A binder for this site has to cover exposed leucine and aromatic side chains while accommodating the charged residues beside them and the polar backbone of a nearby strand. The target is a transcriptional regulator from Chromatiaceae, possibly a single domain of it, and the binder is a 122-residue nanobody. All structures and binding outcomes here are computed, and none has been measured.

Target sequence: MNRTAVIRVERGRDAALSDLRARFLMAWKTGNYQGEVFVFESPKALFQVLTPERWELIECLHGVGALDAAALAAALRREGQYVDADCQALLEAGLIERDGVGRWCVPFAEIRADFALRGAA

Starting nanobody: QVQLVESGGGSAQPGGSLRLSCAVSGSDSKILGGGWFRQAPGKQRELVARIIVGTGETNYADSVKGRFTISRDNGWNTVYLQSNSLKPEDSAVYYCNVGSEGGKPGRISGYWGQGTQVTVSS

Predicted complex (target, then binder):
Amino acid sequence: MNRTAVIRVERGRDAALSDLRARFLMAWKTGNYQGEVFVFESPKALFQVLTPERWELIECLHGVGALDAAALAAALRREGQYVDADCQALLEAGLIERDGVGRWCVPFAEIRADFALRGAA
Amino acid sequence: QVQLVESGGGSAQPGGSLRLSCAVSGSDSKILGGGWFRQAPGKQRELVARIIVGTGETNYADSVKGRFTISRDNGWNTVYLQSNSLKPEDSAVYYCNVGSEGGKPGRISGYWGQGTQVTVSS
């Protein structure tokens, strides 16, 4: 099963999640529901979770496949304790998971992020 | 993260019955509902039945109305599909699907099982 992730940035995060829940349930009623949608309240909030180092970690796992902690740290040429901290943060955000044997993996075939800076209307 | 395991598939004669089960584990989020989809070779995955948390609202594909019944236990640990009056065209891989909401960042997700084969002899 190919899972997909969409990252969105929405002002008024709680209201945006309520609206997305309603749309997801409606699409799901018709059998047309989509993958997973991650909602951040601002670009600042997004980049606090997805730092450059954490994005490189995701790219590594996505490109190479599932890796245990030692192999991941070696592949990134980073100290293990910092890689472990980044993995835990990404796990809590839901962007990486552990596979059936405990290796880190990216469970999404595609991660799309699409957000805009809008001027005052 | 949510994990789903389907069971109860197998072979049946036309007019027979099978009861499919979907064990739901690892829930760290609010469950929005459960459903069953199926996919025959060369065809797109299609909705068979679903049930929504809270209201208990159900929906069925026209092709299975009156023959199939979706249900769940009180804790949403298992979602069931009672499949009666089976026809050869019901042959497919059946997938359990569960929708959930939660997390930080806020996340709305659909989780899929690995599938269970249903084969109705012609």
């Amino acid at each position: 099963m190919n899972r997909t992730a969409v990252i969105r940035v929405e002002r008024g995060r709680d209201a945006a999640l309520s609206d997305l829940r309603a749309r997801f349930l409606m699409a799901w009623k018709t059998g047309n529901y989509q993958g997973e949608v991650f909602v951040f309240e601002s670009p600042k909030a997004l980049f606090q979770v997805l730092t450059p180092e954490r994005w490189e970690l995701i790219e590594c796992l996505h490109g190479v496949g599932a890796l245990d902690a030692a192999a991941l740290a070696a592949a990134l040429r980073r100290e293990g304790q910092y890689v472990d901290a980044d993995c835990q943060a990404l796990l809590e955000a839901g962007l990486i998971e552990r596979d059936g044997v405990g290796r880190w993996c990216v469970p999404f075939a595609e991660i799309r992020a699409d957000f805009a800076l809008r001027g005052a209307a | 993260q949510v994990q789903l395991v389907e069971s109860g598939g197998g072979s049946a004669q036309p007019g027979g019955s099978l009861r499919l089960s979907c064990a739901v584990s690892g829930s760290d989020s609010k469950i929005l509902g459960g459903g069953w989809f199926r996919q025959a070779p060369g065809k797109q995955r299609e909705l068979v039945a679903r049930i929504i948390v809270g209201t208990g609202e159900t929906n069925y594909a026209d092709s299975v109305k009156g023959r199939f019944t979706i249900s769940r236990d009180n804790g949403w640990n298992t979602v069931y599909l009672q499949s009666n009056s089976l026809k050869p065209e019901d042959s497919a891989v059946y997938y359990c699907n569960v929708g959930s909401e939660g997390g930080k960042p806020g996340r709305i997700s659909g989780y899929w099982g690995q599938g269970t084969q249903v084969t109705v002899s012609s």

Numbering runs sequentially along each chain and follows no antibody scheme. In the starting model, the nanobody's three binding loops, CDR1 to CDR3, gather around a target helix bearing Arg21, Phe24, Leu25, Trp28 and Lys29. CDR3 also makes backbone hydrogen bonds to the target strand at Val37 and Val39. Each round makes one edit to the baseline, meaning the best nanobody so far.

Q: Lysine 104 in CDR3 only grazes the target's Glu92 and Ala93. Does changing lysine 104 to valine damage predicted binding?

A: It does; predicted binding suffers, and lysine stays. The variant has no reliable bound model, and lysine's sparse contacts don't explain the loss.

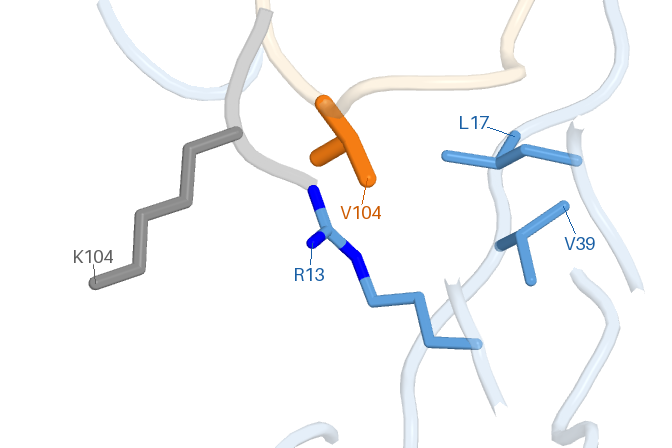
Lysine 104 (gray) to valine (orange), overlaid on the baseline pose, with target Arg13, Leu17 and Val39 in blue. Each close-up shows one of several predicted models, with close polar atoms joined by dashes; the discussion ignores those that don't recur across predictions.

Q: Serine 109 in CDR3 rests against the target's Glu36 and hydrogen-bonds to it. Suppose we change serine 109 to isoleucine. Is the predicted binder poorer?

A: Yes, it is predicted to be poorer, so the edit is dropped. Its placement is uncertain, but isoleucine has no hydroxyl to offer the glutamate, which is a likely cost.

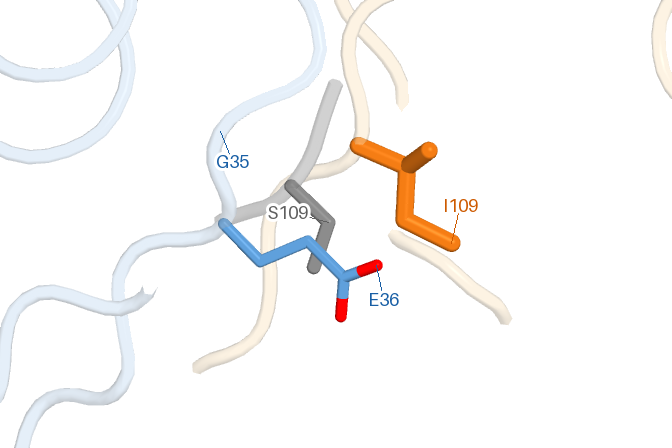
Serine 109 to isoleucine, with target Gly35 and Glu36.

Q: Leucine 32 in CDR1 nestles against the target's Arg21, Phe24 and Leu25. Does changing leucine 32 to tyrosine make a better predicted binder?

A: No, a worse one in the prediction, and leucine remains. No dependable pose emerges. A long, rigid ring with a polar tip may fit poorly where leucine meets the helix.

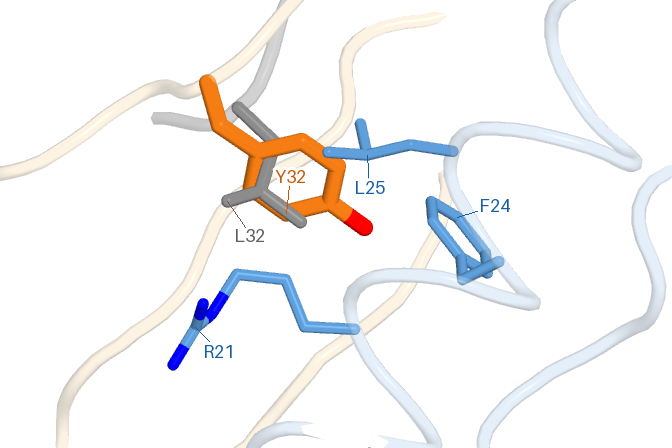
Leucine 32 to tyrosine, overlaid on the baseline pose, with target Arg21, Phe24 and Leu25.

Q: The baseline still has serine 109 hydrogen-bonded to target Glu36. Does changing serine 109 to aspartate harm modelled binding?

A: It does; modelled binding weakens, and serine is kept. The new contacts are uncertain, though aspartate would bring a negative charge near another. Neither it nor isoleucine can replace serine as a hydrogen-bond donor, which could explain both results.

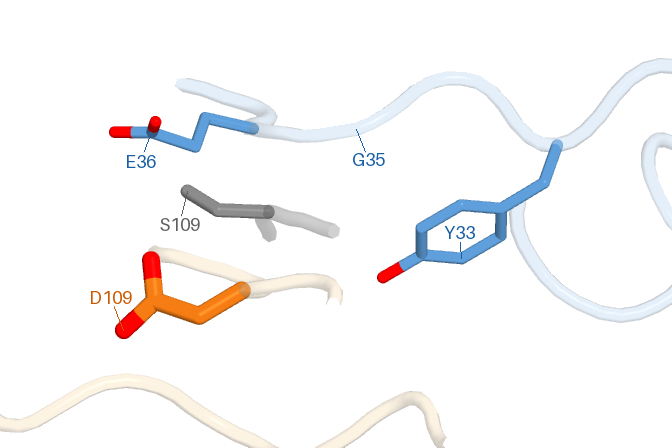
Serine 109 to aspartate, with target Tyr33, Gly35 and Glu36.

Q: Asparagine 59 in CDR2 lies just within reach of target Lys29. Suppose we change asparagine 59 to aspartate. Would we expect a poorer binder?

A: No, it is predicted to be about as good, and the baseline stands. Aspartate also makes little contact with Lys29. Elsewhere, binder Phe37 gains contact with target Trp28 while binder Glu57 loses its salt bridge to target Lys29, and these changes may cancel.

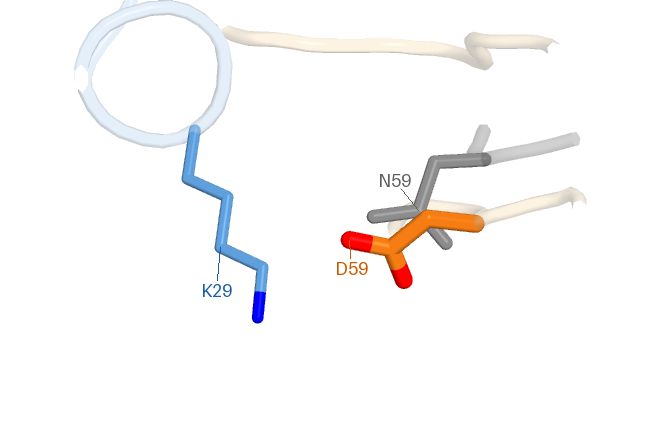
Asparagine 59 to aspartate, with target Lys29.

Q: Arginine 50 in CDR2 lies against the target's Trp28 and Lys29 and hydrogen-bonds to that lysine's backbone. Does changing arginine 50 to asparagine improve predicted binding?

A: Yes, it does, and the edit joins the baseline. Asparagine keeps the Trp28 contact, though it loses those with Lys29 in this model. The benefit may come from removing a bulky positive side chain from beside a positive lysine.

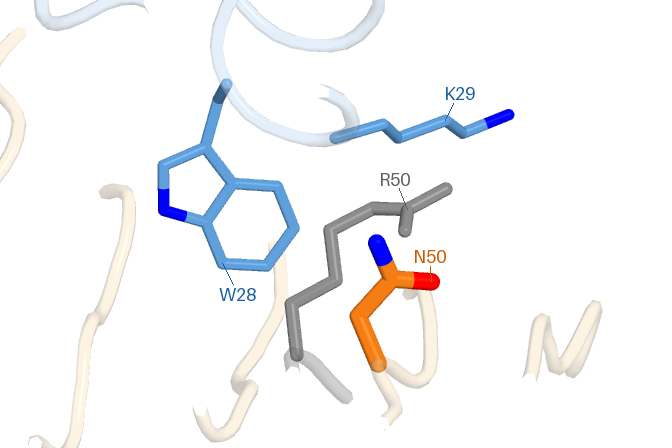
Arginine 50 to asparagine, with target Trp28 and Lys29.

Q: Glycine 33 in CDR1 brushes target Trp28. Does changing glycine 33 to alanine damage computed binding?

A: It does; computed binding suffers badly, so glycine stays. The variant cannot be placed with confidence. There may be no room for even a methyl group, or the loop may need a backbone shape that favors glycine.

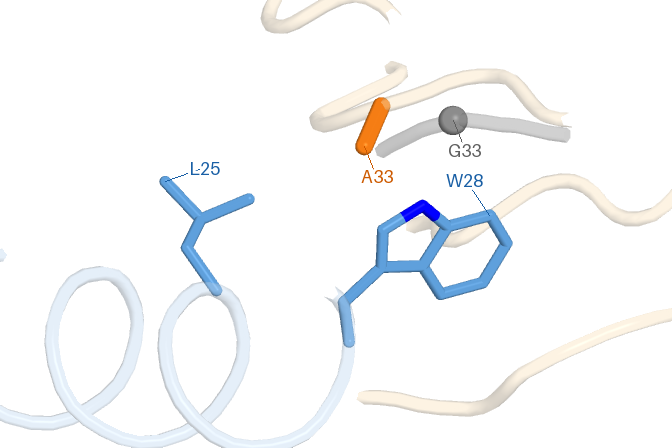
Glycine 33 to alanine, with target Leu25 and Trp28.

Q: Glutamate 101 in CDR3 forms a salt bridge with target Arg21. Suppose we change glutamate 101 to threonine. Is the modelled binder poorer?

A: Yes, far poorer by prediction, and the edit is discarded. There is no trustworthy pose to inspect, but short, neutral threonine cannot form a salt bridge. That suggests the charge pair is an important anchor.

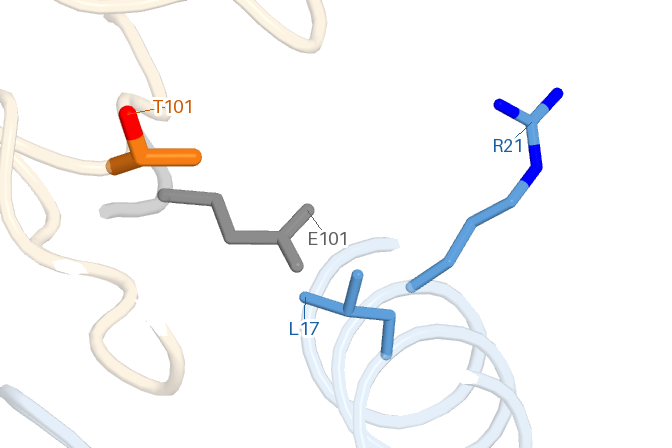
Glutamate 101 to threonine, with target Leu17 and Arg21.

Q: Glycine 99 in CDR3 makes only glancing contact with the target's Phe24 and Trp28. Does changing glycine 99 to alanine make a better predicted binder?

A: Yes, predicted binding improves, and alanine is carried forward alongside Asn50. It now sits against both aromatic residues. Its methyl group probably fills a small hydrophobic gap that glycine leaves open.

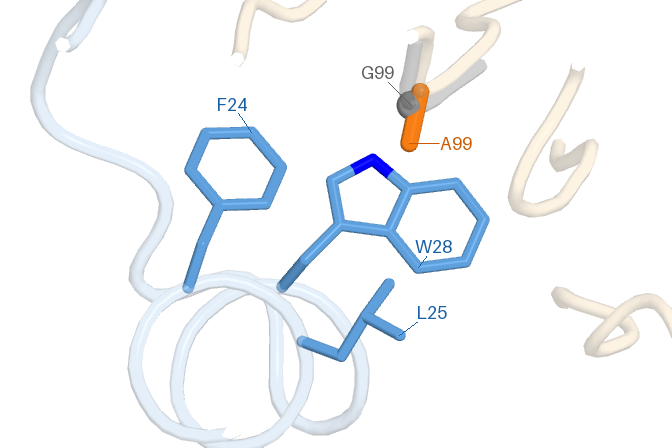
Glycine 99 to alanine, with target Phe24, Leu25 and Trp28.

Q: Glycine 110 in CDR3 hydrogen-bonds through its backbone to target Tyr33. Does changing glycine 110 to leucine hurt expected binding?

A: It does; expected binding falls, and the baseline holds. Leucine reaches the target's Phe24, Trp28 and Tyr33, but the hydrogen bond disappears. The added hydrophobic contact apparently fails to repay the loss of that bond or of glycine's flexibility.

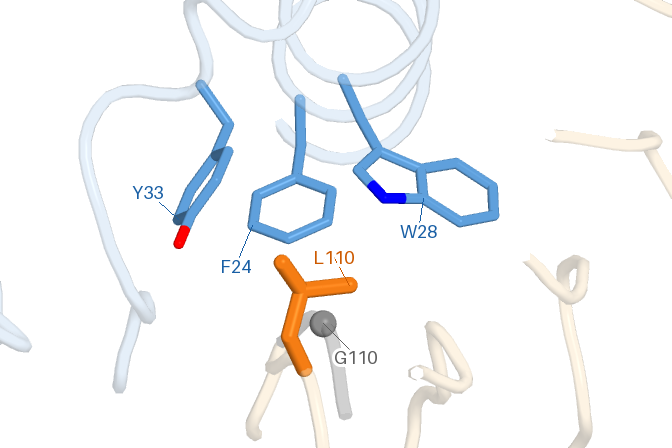
Glycine 110 to leucine, with target Phe24, Trp28 and Tyr33.

Q: Glycine 106 in CDR3 shares a backbone hydrogen bond with target Val39. Suppose we change glycine 106 to isoleucine. Would the predicted binder be poorer?

A: No, it is predicted to be better, and it becomes the baseline. The backbone bond survives, and the new side chain meets target Leu17. This extra hydrophobic contact plausibly outweighs the loss of a contact between binder Ile52 and target Lys29.

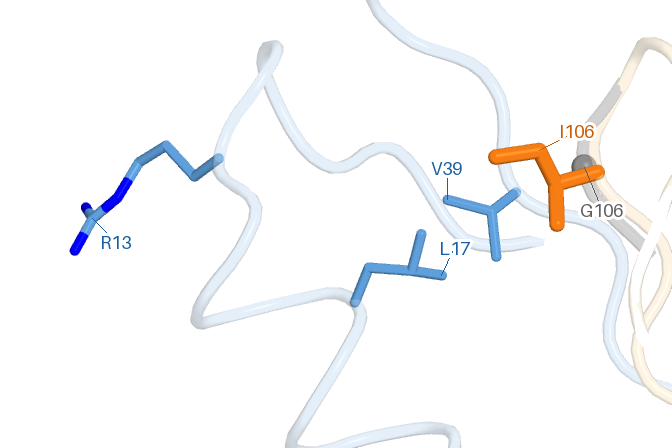
Glycine 106 to isoleucine, with target Arg13, Leu17 and Val39.

Q: Proline 105 in CDR3 presses against the target's Phe40 and Ala93. Does changing proline 105 to valine make a better modelled binder?

A: No, the model gives a far worse one, so proline stays. Valine keeps both contacts and adds target Phe38, but the nanobody shifts on the target. Binder Ala99 gains contact with target Phe24, a contact that varies between models, and binder Asn50 loses one with target Lys29. Proline's ring may hold the loop in a shape that suits the whole interface.

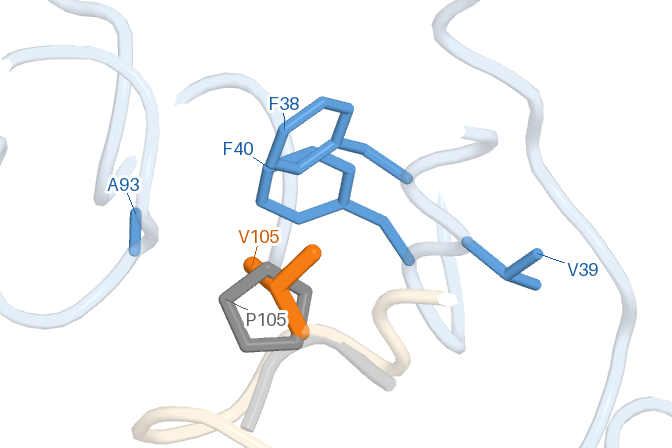
Proline 105 to valine, with target Phe38, Val39, Phe40 and Ala93.

Q: Isoleucine 106 in CDR3 touches target Leu17 and bonds to the backbone of target Val39. Does changing isoleucine 106 to proline damage predicted binding?

A: It does; predicted binding declines, and isoleucine is retained. Proline keeps both interactions and adds target Arg13, while binder Ile52 and Ile108 gain contacts with target Lys29 and Arg21, respectively. These contacts don't account for the decline, though proline's restricted backbone may contribute.

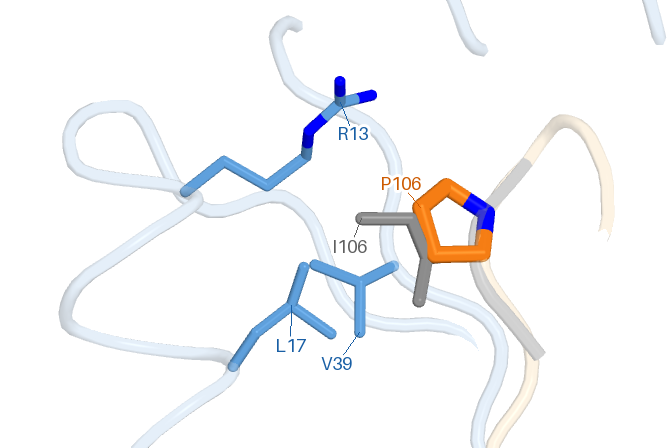
Isoleucine 106 to proline, with target Arg13, Leu17 and Val39.

Q: Isoleucine 52 in CDR2 leans on the target's Leu25 and Trp28. Suppose we change isoleucine 52 to valine. Is computed binding poorer?

A: No, computed binding is about as good as before, and the baseline keeps isoleucine. Valine contacts target Lys29 instead, and binder Ile108 picks up target Arg21. A branched side chain one carbon smaller seems to cover enough of the helix.

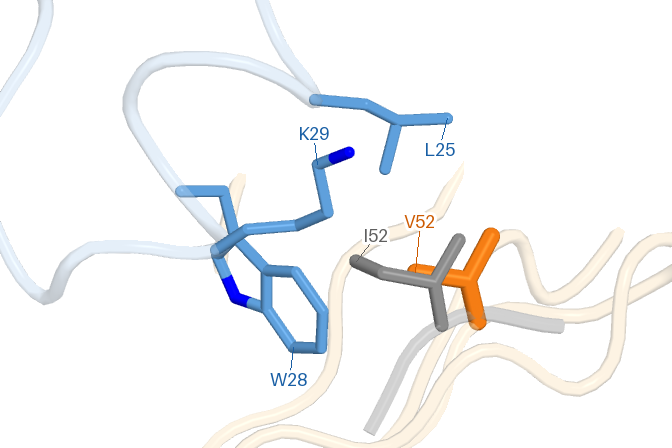
Isoleucine 52 to valine, with target Leu25, Trp28 and Lys29.

Q: With isoleucine still against the target's Leu25 and Trp28, does changing isoleucine 52 to alanine make a better predicted binder?

A: No, a worse one by prediction, so the baseline is unchanged. Alanine loses both contacts and scarcely reaches target Lys29. Binder Asn59 gains a hydrogen bond to that lysine's backbone, and binder Ile108 meets target Arg21. Taken with valine, this suggests that position 52 needs more hydrophobic bulk than a methyl group supplies.

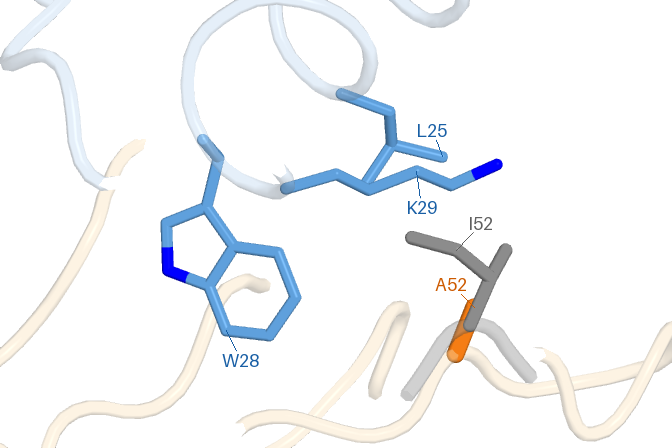
Isoleucine 52 to alanine, with target Leu25, Trp28 and Lys29.

The best design carries three edits: arginine 50 to asparagine, glycine 99 to alanine and glycine 106 to isoleucine. It is predicted to bind far better than the starting nanobody, and its interface is modelled with confidence.

Final nanobody: QVQLVESGGGSAQPGGSLRLSCAVSGSDSKILGGGWFRQAPGKQRELVANIIVGTGETNYADSVKGRFTISRDNGWNTVYLQSNSLKPEDSAVYYCNVASEGGKPIRISGYWGQGTQVTVSS

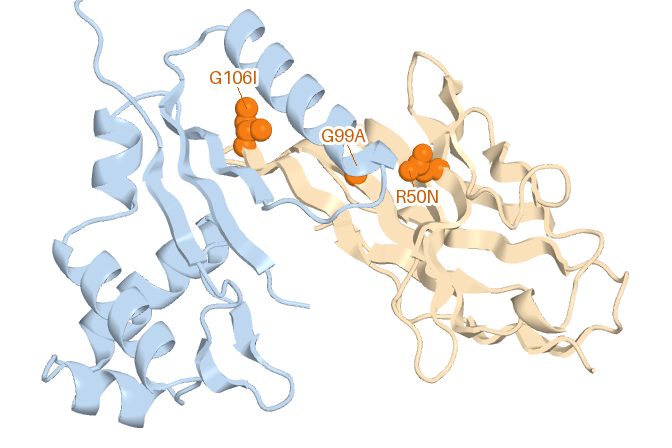
The final complex, with the target pale blue, the binder pale orange and the edited side chains Asn50, Ala99 and Ile106 as orange spheres.

Along the target's helix, the predictions favor hydrophobic side chains of modest size. Binder Leu32 and Ile52 cover target Leu25, with valine tolerated at 52, and binder Ala99 fits against target Trp28. Binder Ile106 and Ile108 do double duty, reaching the target's Leu17, Leu20 and Phe24 with their side chains while their backbones bond to its strand.

Among the binder's polar positions, the predictions favor glutamate at 101 opposite target Arg21, a small hydrogen-bond donor at 109 beside target Glu36, and neutral asparagine over arginine at 50 near target Lys29. They also favor keeping the binder's Gly33, Pro105 and Gly110, which probably set loop shape, and Lys104, whose role is unclear. They argue against tyrosine at 32, alanine at 52 and proline at 106, and against gaining contacts at the price of a backbone hydrogen bond or a shifted pose.